# Side-chain replacements in a nanobody designed against a Moorena SCP domain

The target is an SCP domain-containing protein from an unclassified Moorena, and the sequence used may represent one domain of it.

Target sequence: MANNSAQSWANHLASNGIFKHSNTNNVGENLFVSYTTASSVDTATLANQAVTNWYEEVSDYDYANPGFSGKTGHFTQVVWKNSTQLGCGAAQGVKTIQGRQYNAFYVVCQYGPAGNVLGQFPNNVMKP

Starting nanobody: DVQLVESGGGLVHPGGSLRLSCAASGRTSSIRLMGWFRQAPGKDREFVAAISWLGRITYYADSVQGRFTISRDNDKNSVYLQMNSLKPEDTAVYYCAATTSPDGTQVPPEYDYWGRGTQVTVSS

Co-folded model of the target and the binder:
């Protein structure tokens, strides 16, 4: 997987003011958006915000009952042992929320092979 | 279902310091981000600072960067805002806020829970 694919999707999200998965075949995908009045956000800062927010879902993950949950799916993809390739992109757009315009900063990361495969969580999401 | 109670506001001279506290109670396990907004008379409510639930990342508005520090006490479900080098333009009602959103949001509509606010006045 290439940064090109994740970057293209990030640009698409930003240009259209939308927040949805790309449905790219054979990749796992984590999405992040930050809404703010700030005119810019440093790329390293934005990347750290995205990964940290995804990882902090660990507080809801039950290692005794492994599996997929909407509350933990970003975390399990981040740590998925068999996902050995990563491509990420970031883009800036605008979003109107309740009649007010905000800047929107998107991060898209795509993982190959895809994680979050039912039946494979114990072997791929390991206790730290 | 989540209640937020602020404290620590008051009157202070320019250059002074205050520390705001926010105690969270109720169903706090779903919270992903807690933080502070402020509203001066005649102005819109604006972002000040936020901290992730586990405390690993913080967000600051440009206008307070380097002067304000957000922190949290893991044992007490509390968030603090240390405000140093206060200026008259920091005068506002400060609101504690929390969101269950997994996104890094710094805008009022994305926050689910709000405190009643505490007044901070910076005046000579």
């Amino acid at each position: 997987m290439a940064n090109n694919s994740a970057q293209s999707w990030a640009n698409h999200l930003a240009s259209n003011g939308i927040f949805k998965h790309s449905n790219t075949n054979n990749v796992g995908e984590n999405l992040f958006v930050s809404y703010t009045t700030a005119s810019s956000v440093d790329t390293a800062t934005l990347a750290n915000q995205a990964v940290t927010n995804w990882y902090e879902e660990v507080s809801d993950y039950d290692y005794a009952n492994p599996g997929f949950s909407g509350k933990t799916g970003h975390f399990t993809q981040v740590v998925w042992k068999n996902s050995t390739q990563l491509g990420c992109g970031a883009a800036q757009g605008v979003k109107t929320i309740q009649g007010r315009q905000y800047n929107a900063f998107y991060v898209v990361c795509q993982y190959g092979p895809a994680g979050n495969v039912l039946g494979q969580f114990p072997n791929n999401v390991m206790k730290p | 279902d989540v209640q937020l109670v602020e404290s620590g506001g008051g009157l202070v001279h320019p250059g002074g310091s205050l520390r705001l506290s926010c105690a969270a109670s109720g169903r706090t396990s779903s919270i992903r981000l807690m933080g502070w907004f402020r509203q001066a008379p005649g102005k819109d409510r604006e972002f000040v600072a936020a901290i992730s639930w586990l405390g690993r990342i913080t967000y600051y508005a440009d206008s307070v960067q380097g002067r304000f520090t957000i922190s949290r006490d893991n044992d007490k479900n509390s968030v603090y805002l240390q405000m140093n080098s206060l200026k008259p333009e920091d005068t506002a009602v400060y609101y504690c806020a929390a969101t269950t959103s997994p996104d890094g949001t710094q805008v009022p509509p994305e926050y689910d829970y709000w405190g009643r606010g505490t007044q901070v006045t910076v005046s000579s």

The site spans a helical face running from target Asn48 to Asp60, a strand from Phe32 to Thr36, and a patch around Ile97 and Tyr102. Numbering is sequential along each chain and follows no antibody scheme. All structures and binding outcomes here are predicted rather than measured. Each trial is compared with the working design, the best so far, which is initially the starting nanobody.

## Trial 1: T105I and Q106Y

Together, T105I and Q106Y in CDR3 are predicted to diminish binding sharply. Binder Thr105 only grazes target Tyr35, but Gln106 pairs with that residue's backbone and hydrogen-bonds to target Thr36. The variant has no reliable pose. Losing the polar glutamine may matter, although neither replacement is tested alone.

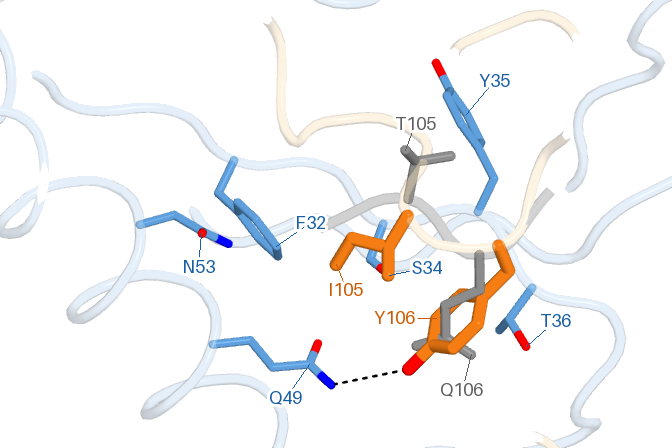
T105I and Q106Y near target Tyr35 and Thr36, with old side chains gray, new ones orange and target residues blue. These views use one predicted model apiece and draw its polar contacts as dashes; the text counts only contacts that most of the models share.

## Trial 2: G104F

The CDR3 replacement G104F is strongly disfavored by the calculation. Binder Gly104 hydrogen-bonds through its backbone to target Val33 and Ser34, whereas the phenylalanine variant cannot be placed with confidence. In this version of the loop, a bulkier, less flexible residue may disturb the approach to the strand.

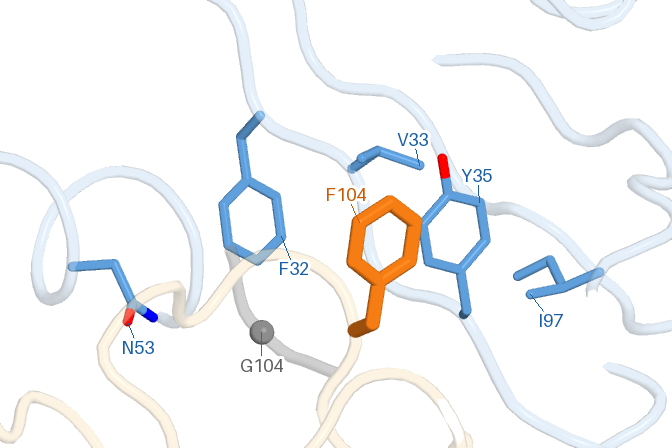
G104F laid onto the earlier pose, near target Phe32, Val33 and Tyr35.

## Trial 3: P102Y

With P102Y in CDR3, the nanobody is expected to be a much weaker binder. Binder Pro102 makes only glancing contact with target Asn53 and Glu57, yet no convincing complex emerges with tyrosine. Proline restricts the backbone, so its value may lie in shaping the loop.

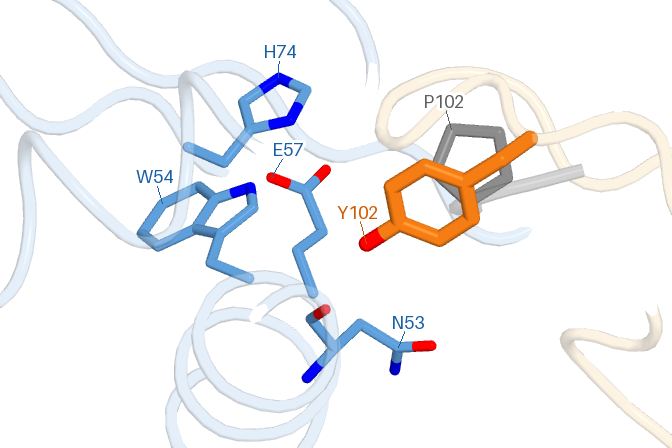
P102Y laid onto the earlier pose, near target Asn53, Trp54 and Glu57.

## Trial 4: Y59H and E110Y

Combining Y59H in CDR2 with E110Y in CDR3 is predicted to impair binding. Binder His59 still rests against target Gln49 but lacks the tyrosine's hydrogen bond to Asn53. Binder Tyr110 retains the contact with target Tyr35 and adds Ile97. Elsewhere, binder Gly104 loses its bonds to the strand, and framework Asp44 loses its salt bridge to target Arg100. These polar losses may outweigh the extra packing.

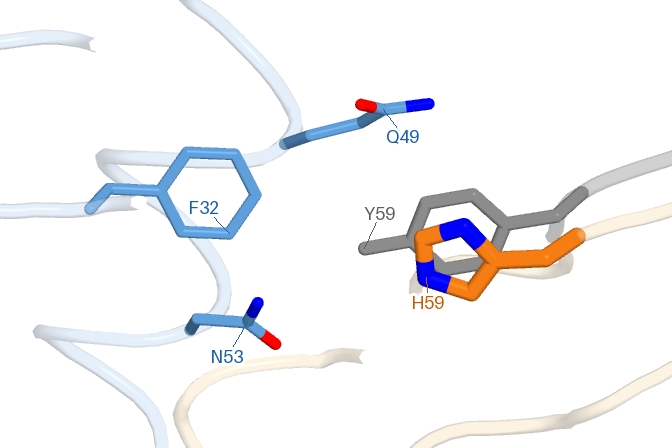
Y59H near target Phe32, Gln49 and Asn53.

## Trial 5: I57V and G104A

The variant carrying I57V in CDR2 and G104A in CDR3 is predicted to bind more weakly. Binder Ile57 lies across target Asn48, Gln49 and Thr52, and the shorter valine no longer reaches Asn48. Binder Ala104 touches target Phe32 but gives up glycine's backbone bonds to Val33 and Ser34. Either loss could contribute.

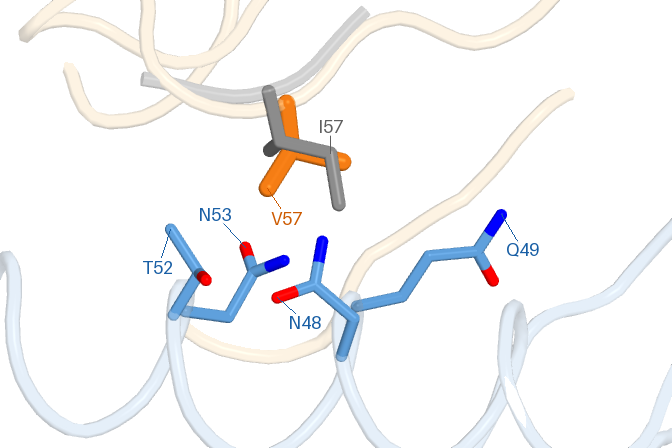
I57V near target Asn48, Gln49 and Thr52.

## Trial 6: D103Y

D103Y in CDR3 is predicted to improve binding, and it enters the working design. Binder Asp103 contacts only target Val33, while tyrosine also reaches Phe19 and Phe32. An aromatic ring plausibly suits this hydrophobic patch better than a carboxylate, which is costly to remove from water. The gain comes despite the loss of the backbone bond between binder Gly104 and target Val33.

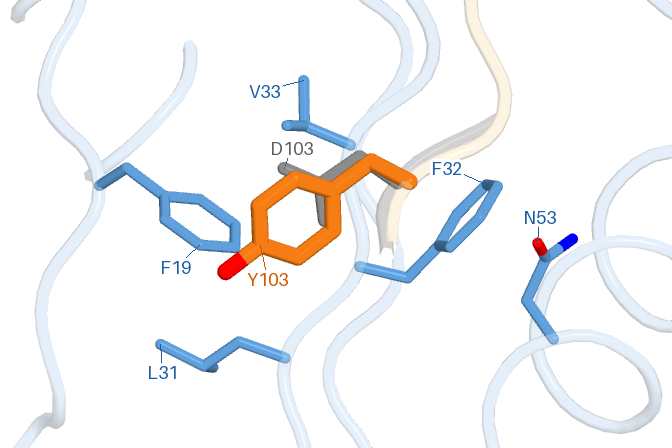
D103Y near target Phe19, Phe32 and Val33.

## Trial 7: Y59T and V107I

The calculation disfavors Y59T in CDR2 paired with V107I in CDR3. Binder Thr59 scarcely reaches target Gln49 and lacks tyrosine's hydrogen bond to Asn53. Binder Ile107 meets the same target residues as valine: Tyr35, Thr36 and Tyr102. The shortened side chain at position 59 is the likelier cause, though binder Leu54 also loses contact with target Ser59.

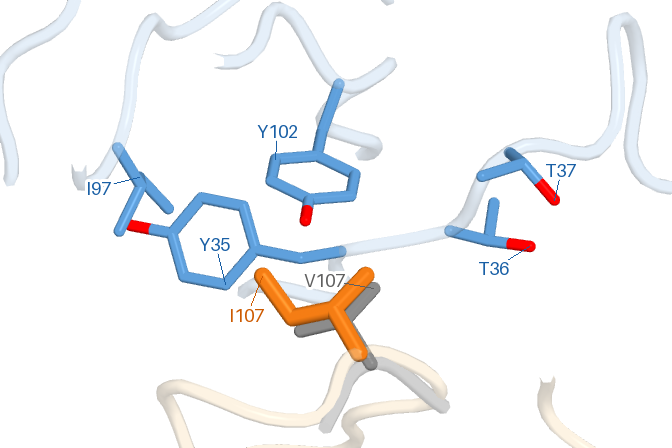
V107I near target Tyr35, Thr36 and Tyr102.

## Trial 8: G55D and R56E

Introducing G55D and R56E into CDR2 is predicted to impair binding severely. Binder Gly55 sits at the edge of target Glu56, while Arg56 lies against that glutamate and bonds to it through the backbone. The variant yields no dependable pose. Repulsion is a reasonable inference, since the new carboxylates would face an already acidic helix.

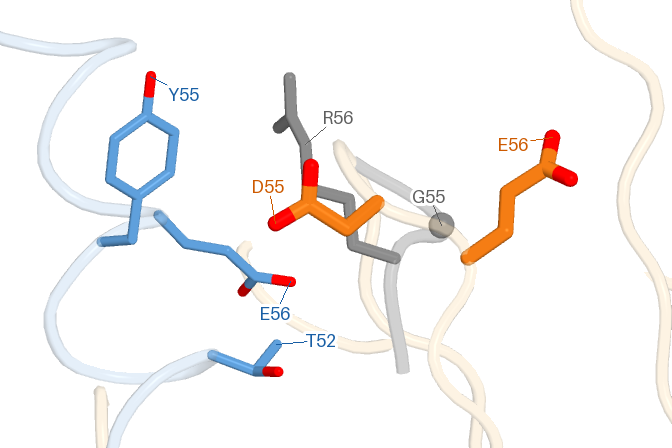
G55D and R56E near target Thr52, Tyr55 and Glu56.

## Trial 9: I57M and V107T

I57M in CDR2 and V107T in CDR3 give what is expected to be a far weaker binder, without a well-defined pose. Methionine replaces the branched isoleucine that covers target Asn48, Gln49 and Thr52 with a more flexible chain. Threonine introduces a hydroxyl where valine packs against target Tyr35, Thr36 and Tyr102. Both could loosen nonpolar packing, but their effects cannot be separated.

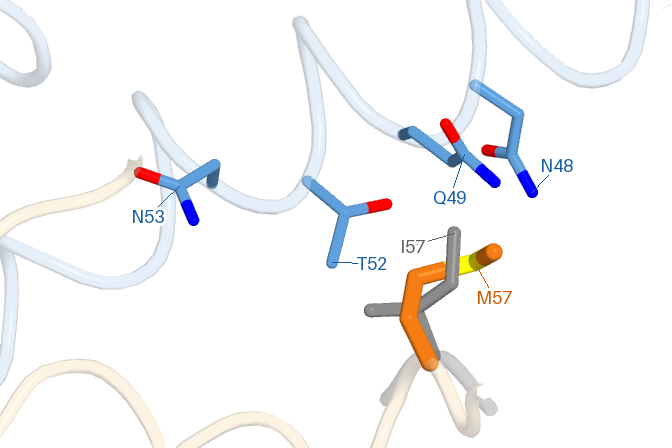
I57M near target Asn48, Gln49 and Thr52.

## Trial 10: Y103W and G104S

The CDR3 pair Y103W and G104S is predicted to diminish binding. Binder Trp103 keeps target Phe19 and reaches His74, but leaves Phe32 and Val33. Binder Ser104 lacks glycine's bond to target Ser34, and Gln106 loses its backbone pairing with target Tyr35. The loop appears to shift away from the strand, and new contacts elsewhere seem not to compensate.

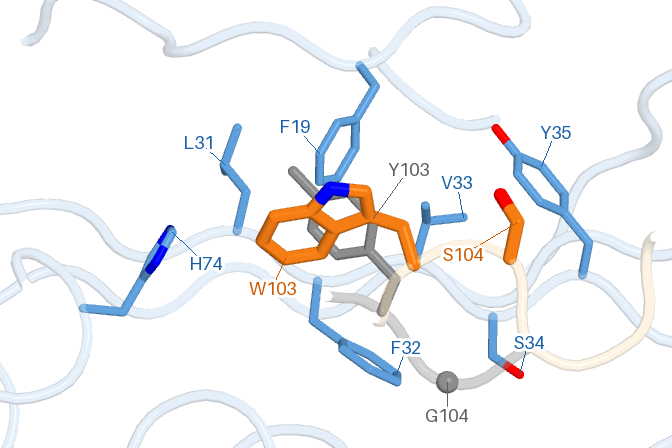
Y103W and G104S near target Phe19, Phe32, Val33 and His74.

## Trial 11: P108R and P109L

With P108R and P109L in CDR3, the nanobody is predicted to bind far more weakly. Binder Pro108 just brushes target Tyr102, whereas Pro109 nestles against Ile97, Gln98 and Tyr102. The variant's placement is uncertain. Removing both prolines may cost the loop its rigidity as well as its fit to this patch.

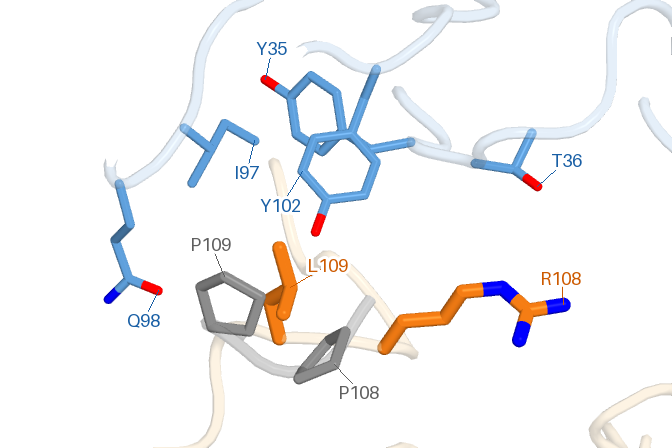
P108R and P109L near target Ile97, Gln98 and Tyr102.

## Trial 12: W53K and R56L

Together, W53K and R56L in CDR2 are predicted to boost binding, and both join the working design. Binder Trp53 has little contact with target Glu56 at this stage, whereas lysine bonds to it through the backbone and forms a salt bridge with Asp60. Binder Leu56 preserves arginine's contacts with target Glu56 and adds packing on Tyr55. Better-placed positive charge and added nonpolar contact may both help, even though binder Tyr59 loses its hydrogen bond to target Asn53.

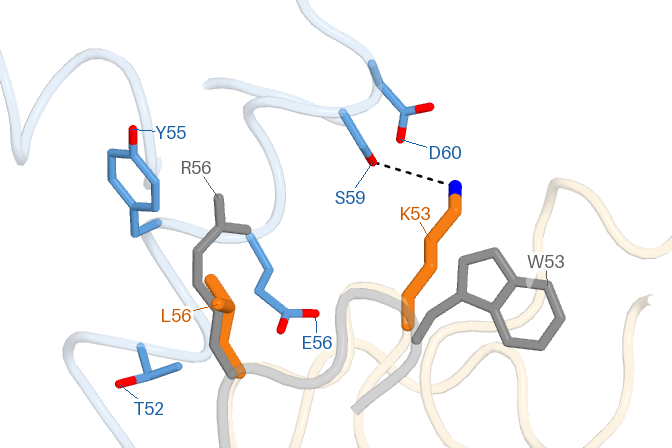
W53K and R56L near target Tyr55, Glu56 and Asp60.

## Trial 13: G104F and Q106E

G104F with Q106E in CDR3 is favored by the calculation, and both are carried forward. Where glycine bonds to target Ser34, binder Phe104 packs against it and pairs with the backbone of Val33 and Tyr35. Binder Glu106 retains glutamine's contacts with target Tyr35 and Thr36 and adds hydrogen bonds to Thr37, consistent with a carboxylate accepting them from threonine's hydroxyl and backbone amide.

G104F alone is strongly disfavored in trial 2, so its effect evidently depends on context. Binder Tyr103, Glu106 or the altered CDR2 could account for the difference.

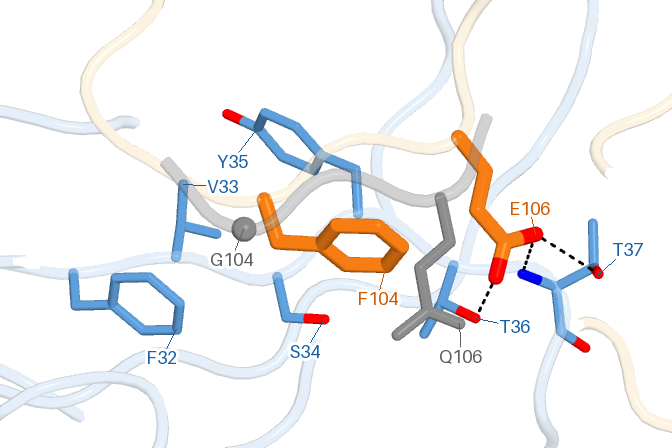
G104F and Q106E near target Val33, Ser34, Tyr35, Thr36 and Thr37.

## Trial 14: P102S and F104V

The CDR3 replacements P102S and F104V are predicted to impair binding. Binder Ser102 loses proline's light contact with target Phe32 and Asn53. Binder Val104 keeps phenylalanine's strand contacts and adds target Phe32. Farther away, binder Arg32 loses its salt bridge to target Glu57, and CDR2 packs less extensively on the helix. As in trial 3, removing the proline may unsettle the loop, although valine could share responsibility.

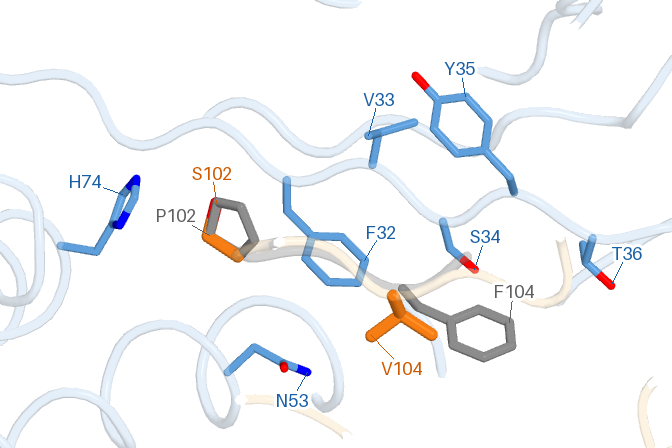
P102S and F104V near target Phe32, Val33, Ser34 and Asn53.

## Trial 15: K53R and E106Q

Pairing K53R in CDR2 with E106Q in CDR3 is predicted to diminish binding greatly. Binder Arg53 keeps lysine's contacts with target Glu56 and Asp60 and adds a hydrogen bond to Ser59, while binder Leu54 loses its packing on that serine. Binder Gln106 reproduces glutamate's contacts with target Tyr35, Thr36 and Thr37. These small differences do not explain so large a decline.

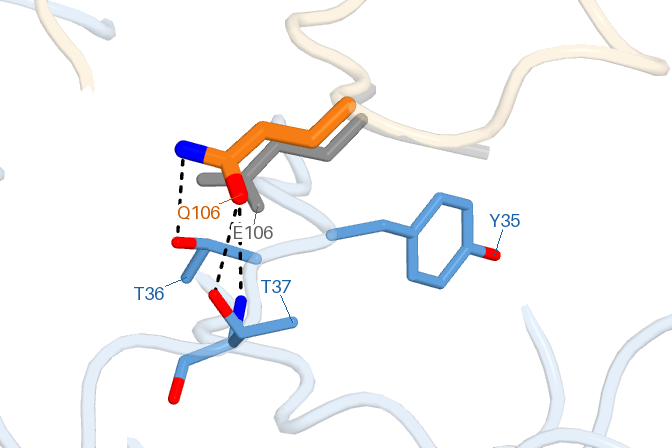
E106Q near target Tyr35, Thr36 and Thr37.

## The final design

The best design comes from trial 13 and carries W53K, R56L, D103Y, G104F and Q106E. Its interface is modelled with confidence, and it is expected to be a much stronger binder than the starting nanobody.

Final sequence: DVQLVESGGGLVHPGGSLRLSCAASGRTSSIRLMGWFRQAPGKDREFVAAISKLGLITYYADSVQGRFTISRDNDKNSVYLQMNSLKPEDTAVYYCAATTSPYFTEVPPEYDYWGRGTQVTVSS

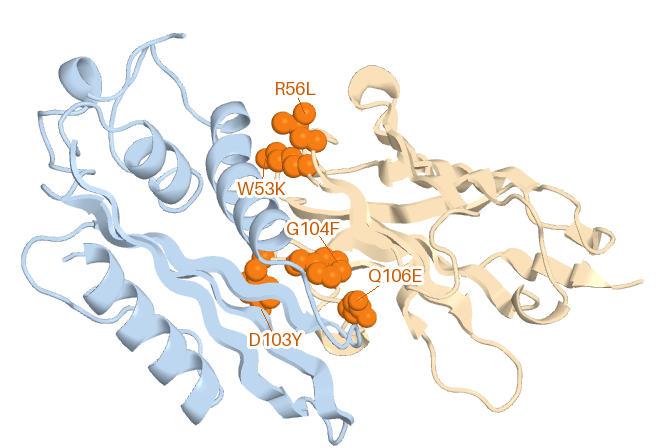
The final complex, with the target pale blue, the binder pale orange and side chains that differ from the start as orange spheres.

## What the predictions favor against this target

On the acidic helix, the predictions favor positive charge at binder Arg32 in CDR1 and at Lys53, facing target Glu57 and Asp60 respectively. Binder Ser52 and the CDR2 backbone hydrogen-bond to target Glu56, while Leu54, Leu56, Ile57 and Tyr59 cover the helix with nonpolar or aromatic side chains.

Along the strand, they favor CDR3 backbone pairing with target Val33 and Tyr35. Binder Tyr103 against target Phe19 and Phe32 is the only gain traced to a single replacement. Binder Phe104 is favored in the later design alongside Glu106, which bonds to target Thr36 and Thr37. Compact, nonpolar Val107 and Pro109 on the binder cover target Ile97, Gln98 and Tyr102.

The calculations argue against acidic residues at binder positions 55 and 56, smaller side chains at 57 and 59, tryptophan at 103, a polar residue at 107, and removal of the CDR3 prolines. Most of these cautions come from paired replacements and so remain tentative for individual positions. Even the conservative pair K53R and E106Q is strongly disfavored, so preserved contacts do not guarantee preserved predicted binding.